# Interface mutations in a minibinder against the DNA ligase D 3'-phosphoesterase domain

Hydrophobic side chains on β-strands, exposed backbone groups and a scattering of flexible lysines and arginines make competing demands on a binder, which must cover nonpolar surface without leaving polar groups unpaired. This was the problem posed by a site on the target, a bacterial DNA ligase D 3'-phosphoesterase domain-containing protein. All structures and binding effects described here were computed, and experiments would be needed to confirm them.

Target sequence: MTLKDYQSKRDFKKTSEPRGKIRSPRTKGLEFVVQLHQASHLHYDFRLEVDGVLKSWAVPKGPSLDPADKRLAIQVEDHPFDYRTFEGIIPEGSYGAGEVIVWDEGTYDAVRASSKKESEHLIKQGLEKGRLSFILHGHKLQGEFSLVRFESQPKQWLLIKKKDEYASMTPVIEQNQSVLSNRTIQPKKK

Starting binder sequence: MTEEEFYQELSELFFKFAKKHGVVDDKTSPRDIQDKLSALLDFFADSETIDEAAAEAFVKKLA

A model of the two together, with the target as the first chain:
């Protein structure tokens, strides 16, 4: 599930999506992004910056601030770091054709990390073990979350909100505007 | 058992029984899988332990 897989699925003559390369780390903290994608079906893409790329999961029902919600997160190919700001229409005929907005973005830390370097180390260990905890500092998503992988289904994870002061039973996906452009996506009927 | 371990184990049982009883297959949409998984997790929300036979019976009803 690599950048090579991302590149192999796309014809860059037909899409405005970035081709991608591994970027040098910045001094800013580790970044996350959630993109809302209206393809054949509406879904959310949850992405974490790790080793200069975006580790990525498709979240069919979107993230939740409610600890009772256990959201399926299906691991997909790594995305280039520059993809974190991508908004636009992927043309019909291309992989993932449809409209994309940046629904949320911000920085994150591994739980109990004291530096960016330690955060990245702990997150990499958690990705190998299939269990990681992190704190999101987004516009919409804040506080502690976990990702837990299934042993029997290695690309399937649960995205879980932990109880803290940011937990809420209000569906956060009702906030439907891009944090970059204020645009919304109109869901297809059905 | 931690909350994460509880829901991980329950989700493993979901896939085991959903596949065994034809409730989920390769054509089942990810959204439908999520809805059915959520139903099982909600059924056990107040439980401290997992009754595997009860989980199987519940999953069979989701067909």
């Amino acid at each position: 599930m690599t950048l090579k897989d991302y590149q192999s699925k796309r014809d860059f003559k037909k899409t405005s999506e970035p081709r991608g390369k591994i970027r040098s780390p910045r001094t800013k903290g580790l970044e996350f992004v959630v993109q809302l994608h209206q393809a054949s079906h509406l879904h959310y893409d949850f992405r974490l910056e790790v080793d200069g790329v975006l580790k990525s999961w498709a979240v069919p029902k979107g993230p939740s601030l409610d600890p009772a919600d256990k959201r399926l997160a299906i691991q997909v190919e790594d995305h280039p770091f520059d993809y974190r700001t991508f908004e636009g229409i992927i043309p019909e005929g291309s992989y993932g054709a449809g409209e994309v907005i940046v629904w949320d973005e911000g920085t994150y830390d591994a739980v109990r990390a004291s530096s960016k370097k330690e955060s990245e180390h702990l997150i990499k260990q958690g990705l190998e073990k299939g269990r990681l905890s992190f704190i999101l500092h987004g516009h919409k998503l804040q506080g502690e979350f976990s990702l837990v992988r299934f042993e029997s289904q290695p690309k399937q994870w649960l995205l879980i909100k932990k109880k803290d002061e940011y937990a809420s039973m209000t569906p956060v996906i009702e906030q439907n505007q891009s944090v970059l452009s204020n645009r919304t996506i109109q869901p297809k009927k059905k | 058992m931690t909350e994460e371990e509880f829901y991980q184990e329950l989700s493993e049982l979901f896939f085991k029984f959903a596949k065994k009883h034809g409730v989920v297959d390769d054509k089942t949409s990810p959204r439908d899988i999520q809805d059915k998984l959520s139903a099982l997790l909600d059924f056990f929300a107040d439980s401290e332990t997992i009754d595997e036979a009860a989980a199987e019976a519940f999953v069979k009803k989701l067909a």

The 63-residue binder met the target with two helices. On helix 1, binder E4 reached target S146, V148 and K162, while binder Q8, S11, E12 and F15 lay along the target segment from V148 to Q156. On helix 2, binder P30, I33, Q34 and D35 faced target P60, K61, L72 and I74. Both helices touched target K70.

Each trial mutated the running best, initially the starting design, and was compared with it. All mutations were in the binder, and every residue cited with a number of 60 or higher belongs to the target.

## Trial 1: Y7K/E12A

Y7K/E12A, in helix 1, made the design less likely to bind, by the model. Y7 had rested against target K70, while E12 had hydrogen-bonded to S152 and the backbone of E151 and S152. The variant could not be placed reliably. Alanine cannot make those bonds, and lysine may have repelled K70, but the two effects were not separated.

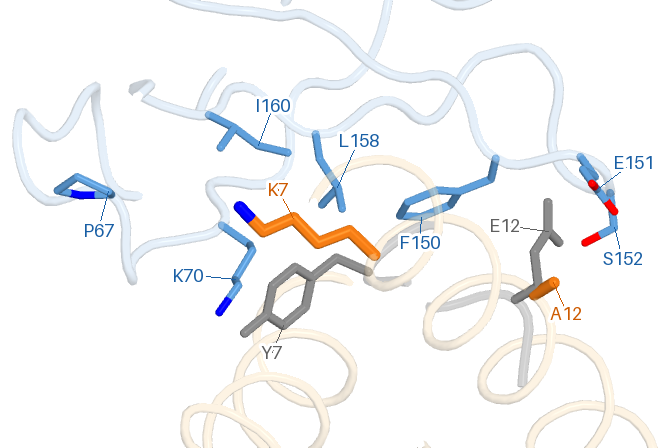
Y7K/E12A with target residues including K70, F150, E151 and S152; close-ups show old side chains in gray, new ones in orange and target residues in blue. Throughout, dashed lines are the polar contacts of just the one model drawn; the discussion ignores those that don't recur across predictions.

## Trial 2: Q8W/F15T

The model rated Q8W/F15T less likely to bind. In helix 1, Q8 had hydrogen-bonded to the target's R149 backbone, and F15 had covered F150, Q153 and Q156. No dependable complex emerged, so crowding by tryptophan and loss of the phenyl ring both remained possible causes.

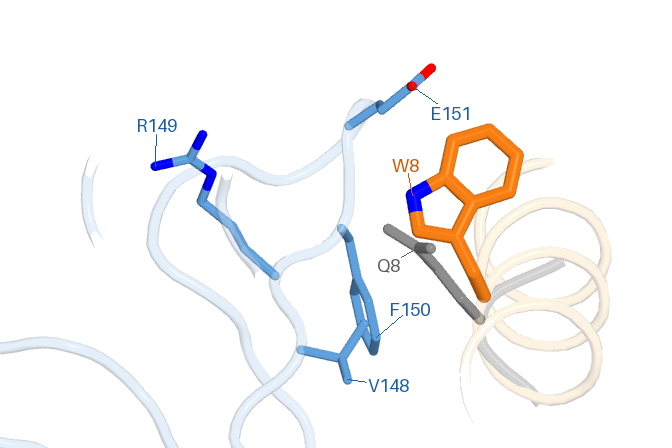
Q8W, laid onto the earlier design's pose, beside target V148, R149, F150 and E151.

## Trial 3: E4Y/P30F

With E4Y/P30F, predicted binding became less likely. E4 had formed a salt bridge with target K162 and a hydrogen bond with S146, while P30 had sat against P60 and I74. The variant's position was uncertain. Losing the charge, or replacing compact proline with a bulky ring, could have disturbed the fit.

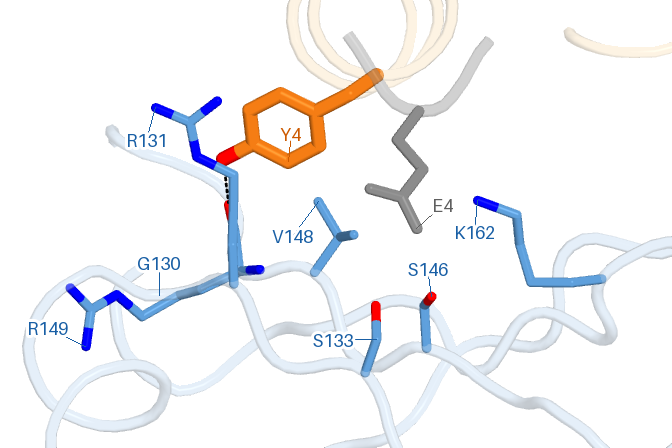
E4Y among target residues including R131, S146, V148 and K162.

## Trial 4: E12D/K19L

E12D/K19L, in helix 1, was much more likely to bind, by the model, and became the running best. D12 kept glutamate's contacts with the target's F150–S152 loop, using a side chain one methylene shorter. L19, like the lysine before it, only grazed Q153, and binder R31 gained packing against P60. These small differences neither explained the size of the gain nor assigned it to one mutation.

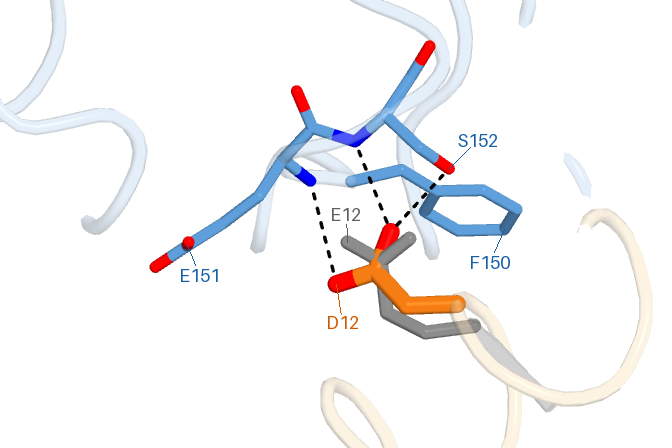
E12D beside target F150, E151 and S152.

## Trial 5: L37Y

L37Y left the design far less likely to bind in the prediction. L37, on helix 2, had made only glancing contact with target L72, F150 and L158, and the variant had no well-defined placement. This hydrophobic patch may have offered too little room for a rigid ring and no partner for its hydroxyl.

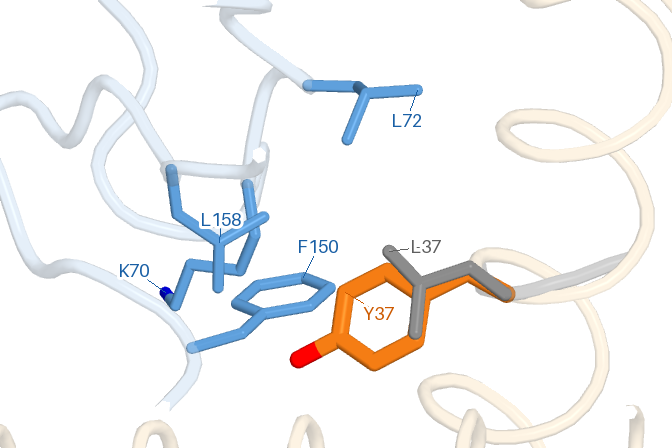
L37Y with target K70, L72, F150 and L158.

## Trial 6: E5Q/D12R

For E5Q/D12R, the model judged binding much less likely. On helix 1, E5 had paired with target R131, and D12 had hydrogen-bonded to E151 and S152. No reliable arrangement was found for the variant. Glutamine cannot form a salt bridge, and arginine cannot replace a carboxylate as a hydrogen-bond acceptor, so either change could have contributed.

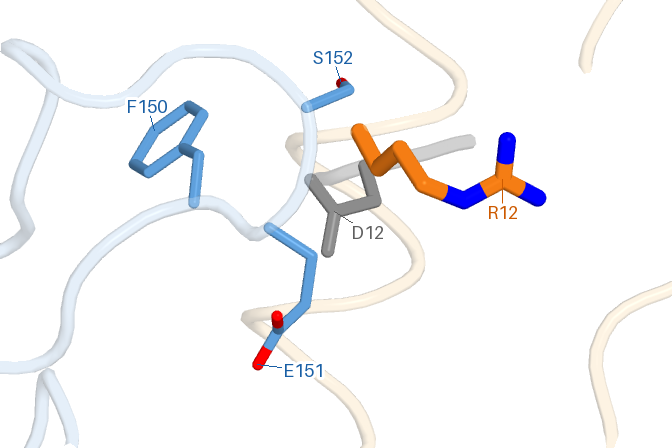
D12R beside target F150, E151 and S152.

## Trial 7: Y7F

Y7F, which removed only a hydroxyl from helix 1, was predicted to be far less likely to bind. The ring still lay against target K70. However, binder E3 lost its salt bridge to that lysine, while binder E4 gained one to R131. The hydroxyl may have helped organize this region, although no direct contact accounted for so large an effect.

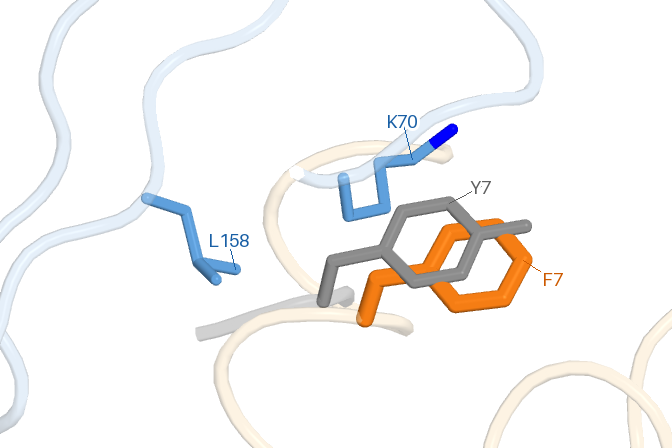
Y7F next to target K70 and L158.

## Trial 8: Q8E/Q34E

Binding was computed to be much less likely after Q8E/Q34E. Q8 had hydrogen-bonded to target R131 and the R149 backbone, and Q34, on helix 2, to the backbone of K70 and L72. The variant's binding geometry was unresolved. Glutamate lacks the amide NH₂ that can donate to backbone carbonyls, a loss that may have outweighed any attraction to nearby basic residues.

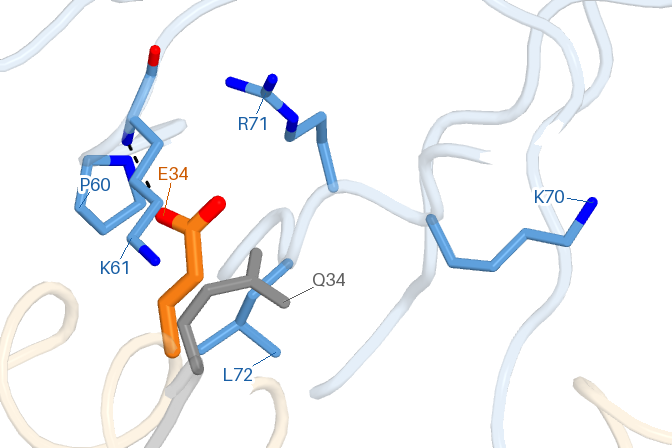
Q34E among target P60, K61, K70, R71 and L72.

## Trial 9: D12E

Restoring glutamate with D12E made the design far less likely to bind, by the model. Contacts with the target's F150–S152 loop persisted, but binder E3 and E5 lost their salt bridges to K70 and R131, and binder E4 lost its packing against V148. Because L19 was retained, this trial isolated a benefit of aspartate in this background, perhaps through the seating of helix 1.

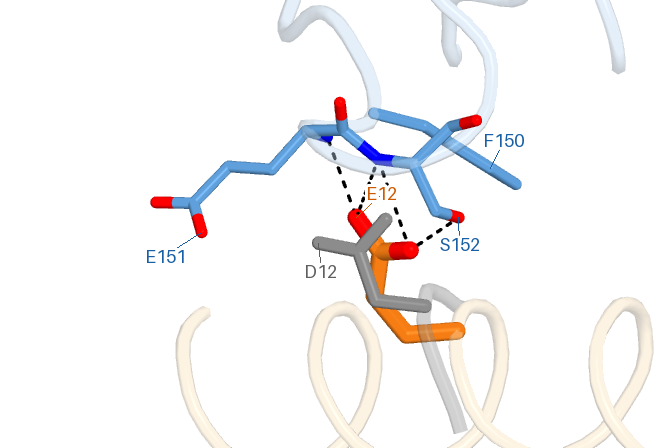
D12E beside target F150, E151 and S152.

## Trial 10: E4D

E4D gave a design that the model considered more likely to bind, and it was carried forward. Near the start of helix 1, D4 preserved the hydrogen bond to target S146, the contact with V148 and the salt bridge to K162. Binder E3 now also paired with K162. The shorter side chain plausibly allowed the neighboring acids to share that lysine.

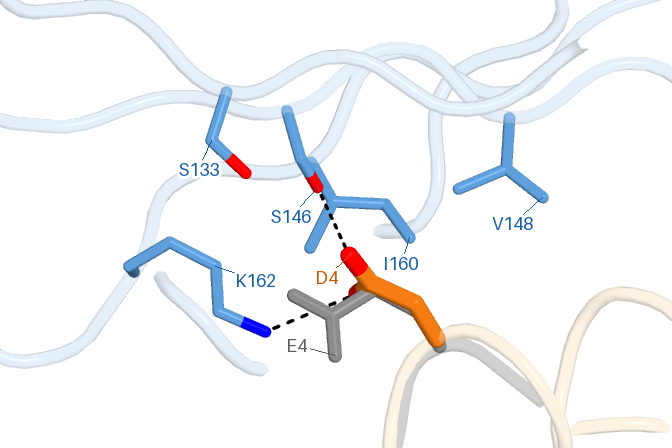
E4D with target S133, S146, V148, I160 and K162.

## Trial 11: E5D

The same shortening at the next position, E5D, lowered the predicted likelihood of binding. In the running best, E5 lay against target R131, whereas D5 formed a salt bridge with it. The contacts did not explain the decline, though exposed ion pairs often yield little net energy because water already solvates both charges well.

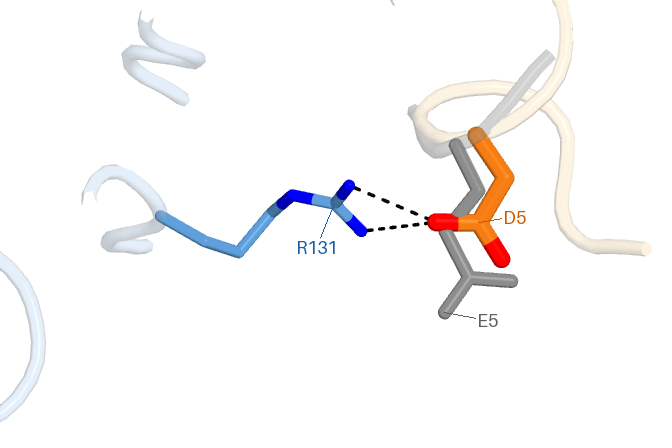
E5D next to target R131.

## Trial 12: S38D

S38D, on helix 2, was less likely to bind according to the model. Serine had only brushed target K70, while aspartate made a salt bridge with K61. That lysine already had a partner in binder D35, so a second acid one helical turn away may have added more repulsion and desolvation cost than attraction.

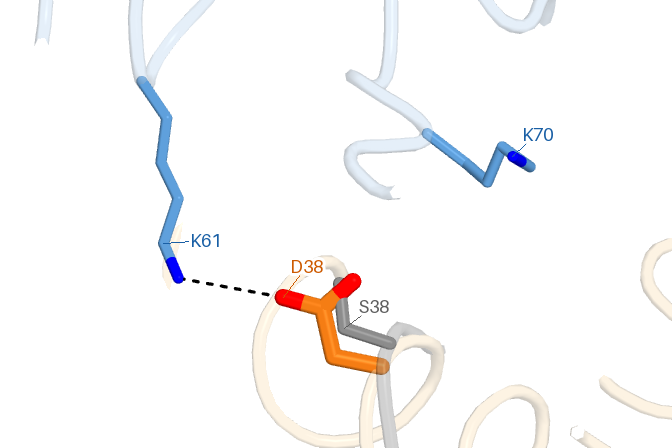
S38D with target K61 and K70.

## Trial 13: E5W

After E5W, the modelled likelihood of binding fell sharply. Tryptophan lay against target R131, as glutamate had, but binder E3 lost its salt bridge to K162. Together with E5D, this suggested that position 5 benefited from both the charge and the reach of glutamate.

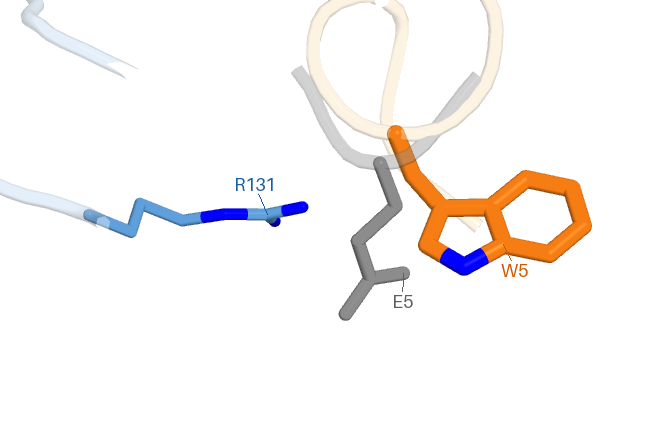
E5W next to target R131.

## Trial 14: D4H/L41D

The model found D4H/L41D far less likely to bind. D4 had engaged target S146, V148 and K162, and L41, on helix 2, had leaned on K70. No trustworthy complex was obtained. Histidine probably forfeited the salt bridge, and aspartate offered little nonpolar surface for the hydrocarbon stem of K70, but their separate costs were unknown.

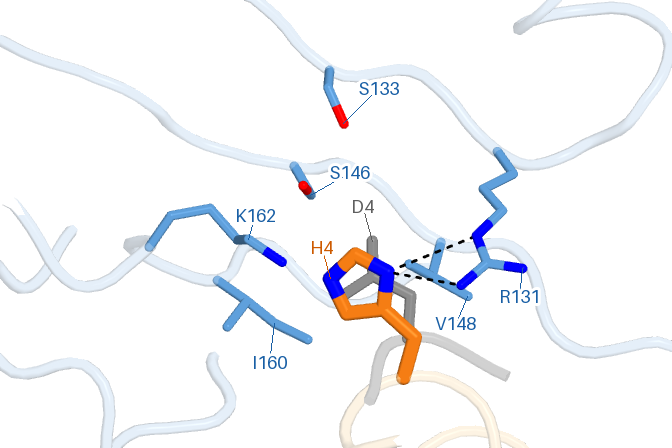
D4H among target residues including S146, V148, I160 and K162.

## Trial 15: S11G/L41F

S11G/L41F was more likely to bind, by the model, and replaced the running best. F41 kept the contact with target K70 and extended to L158. On helix 1, G11 scarcely reached F150, against which serine had packed. Broader hydrophobic coverage by the ring was a plausible explanation, but neither mutation was tested alone.

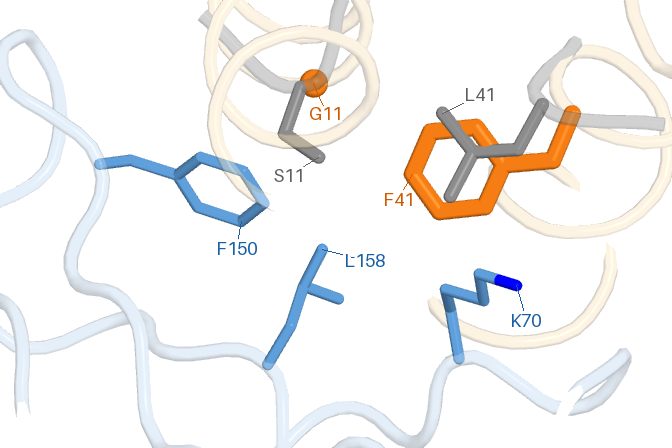
S11G/L41F with target K70, F150 and L158.

## Trial 16: D12E

D12E, now in a background containing D4, G11 and F41, left the predicted likelihood of binding essentially unchanged, and D12 was retained. Glutamate made the same loop hydrogen bonds and avoided aspartate's close approach to the negative charge of target E151. The losses along helix 1 seen in trial 9 did not recur, suggesting that the preferred length depended on the rest of the interface.

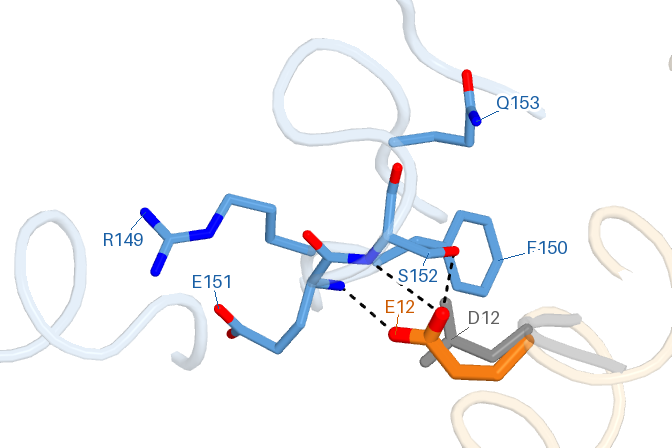
D12E beside target R149, F150, E151, S152 and Q153.

## Trial 17: L37F

With L37F, the design was computed to be less likely to bind. The ring packed against target L72, F150 and L158, which leucine had only skimmed, and binder Y7 gained contact with I160. Binder E3, however, lost its salt bridge to K70. As with tyrosine, aromatic bulk here may have strained the fit despite filling more space.

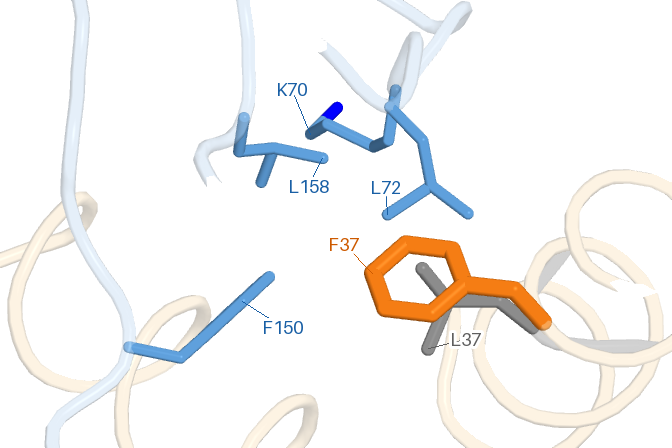
L37F with target K70, L72, F150 and L158.

## Trial 18: D4E/Q34L

D4E/Q34L made binding much less likely in the model. L34 still touched target K61 and L72, but lost contact with R71 and the hydrogen bonds to the K70 and L72 backbone. E4 kept its polar partners but left V148, and binder E3 no longer paired with K162. Trial 10 had already favored aspartate at position 4, so the decline could not be assigned to Q34L alone.

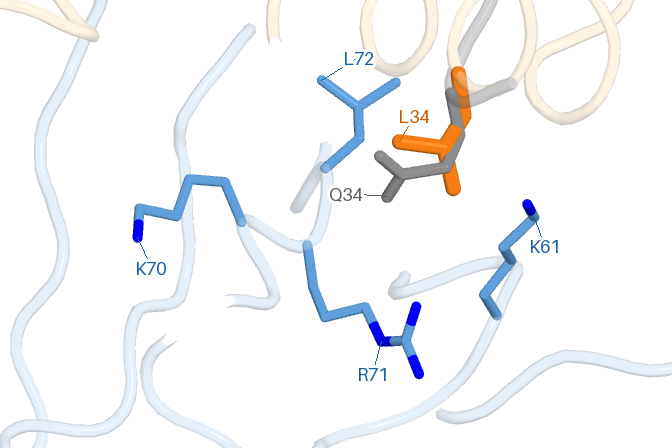
Q34L among target K61, K70, R71 and L72.

## The resulting design: E4D/S11G/E12D/K19L/L41F

The best design overall came from trial 15 and included the mutations kept from trials 4 and 10. By the model, it was far more likely to bind than the starting design, and its interface was predicted with confidence.

Final binder sequence: MTEDEFYQELGDLFFKFALKHGVVDDKTSPRDIQDKLSALFDFFADSETIDEAAAEAFVKKLA

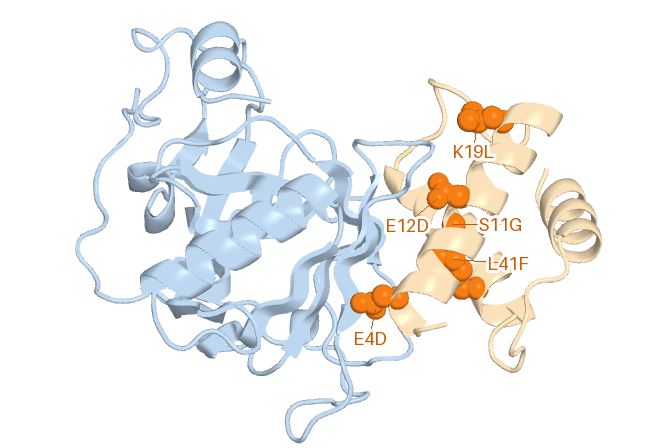
The whole final complex, with the target in pale blue, the binder in pale orange and the side chains that differ from the start as orange spheres.

## What the predictions favored

On helix 1, the predictions favored acids facing the target's basic residues: binder E3 with K70 and K162, D4 with K162, and E5 with R131. Length mattered, with aspartate preferred at position 4 and glutamate at position 5. At position 12, an acid hydrogen-bonded to the E151–S152 loop, and aspartate matched or surpassed glutamate depending on the background. Tyrosine was strongly preferred over phenylalanine at position 7.

The favored design also kept binder Q8 and Q34 bonded to the target backbone. Nonpolar coverage came from F15 against target F150, P30 against P60 and I74, I33 against L72, and F41 against K70 and L158. Evidence for these positions was less direct, since I33 was never varied and the others changed only in paired mutations, as did positions 11 and 19.

The predictions argued against aromatic rings at binder position 37, tryptophan at position 5, an extra acid at position 38, and combinations that removed the interface's acids or glutamines. An added contact or salt bridge did not by itself make predicted binding more likely. The model favored side chains that fitted their own surroundings while preserving the polar contacts along both helices.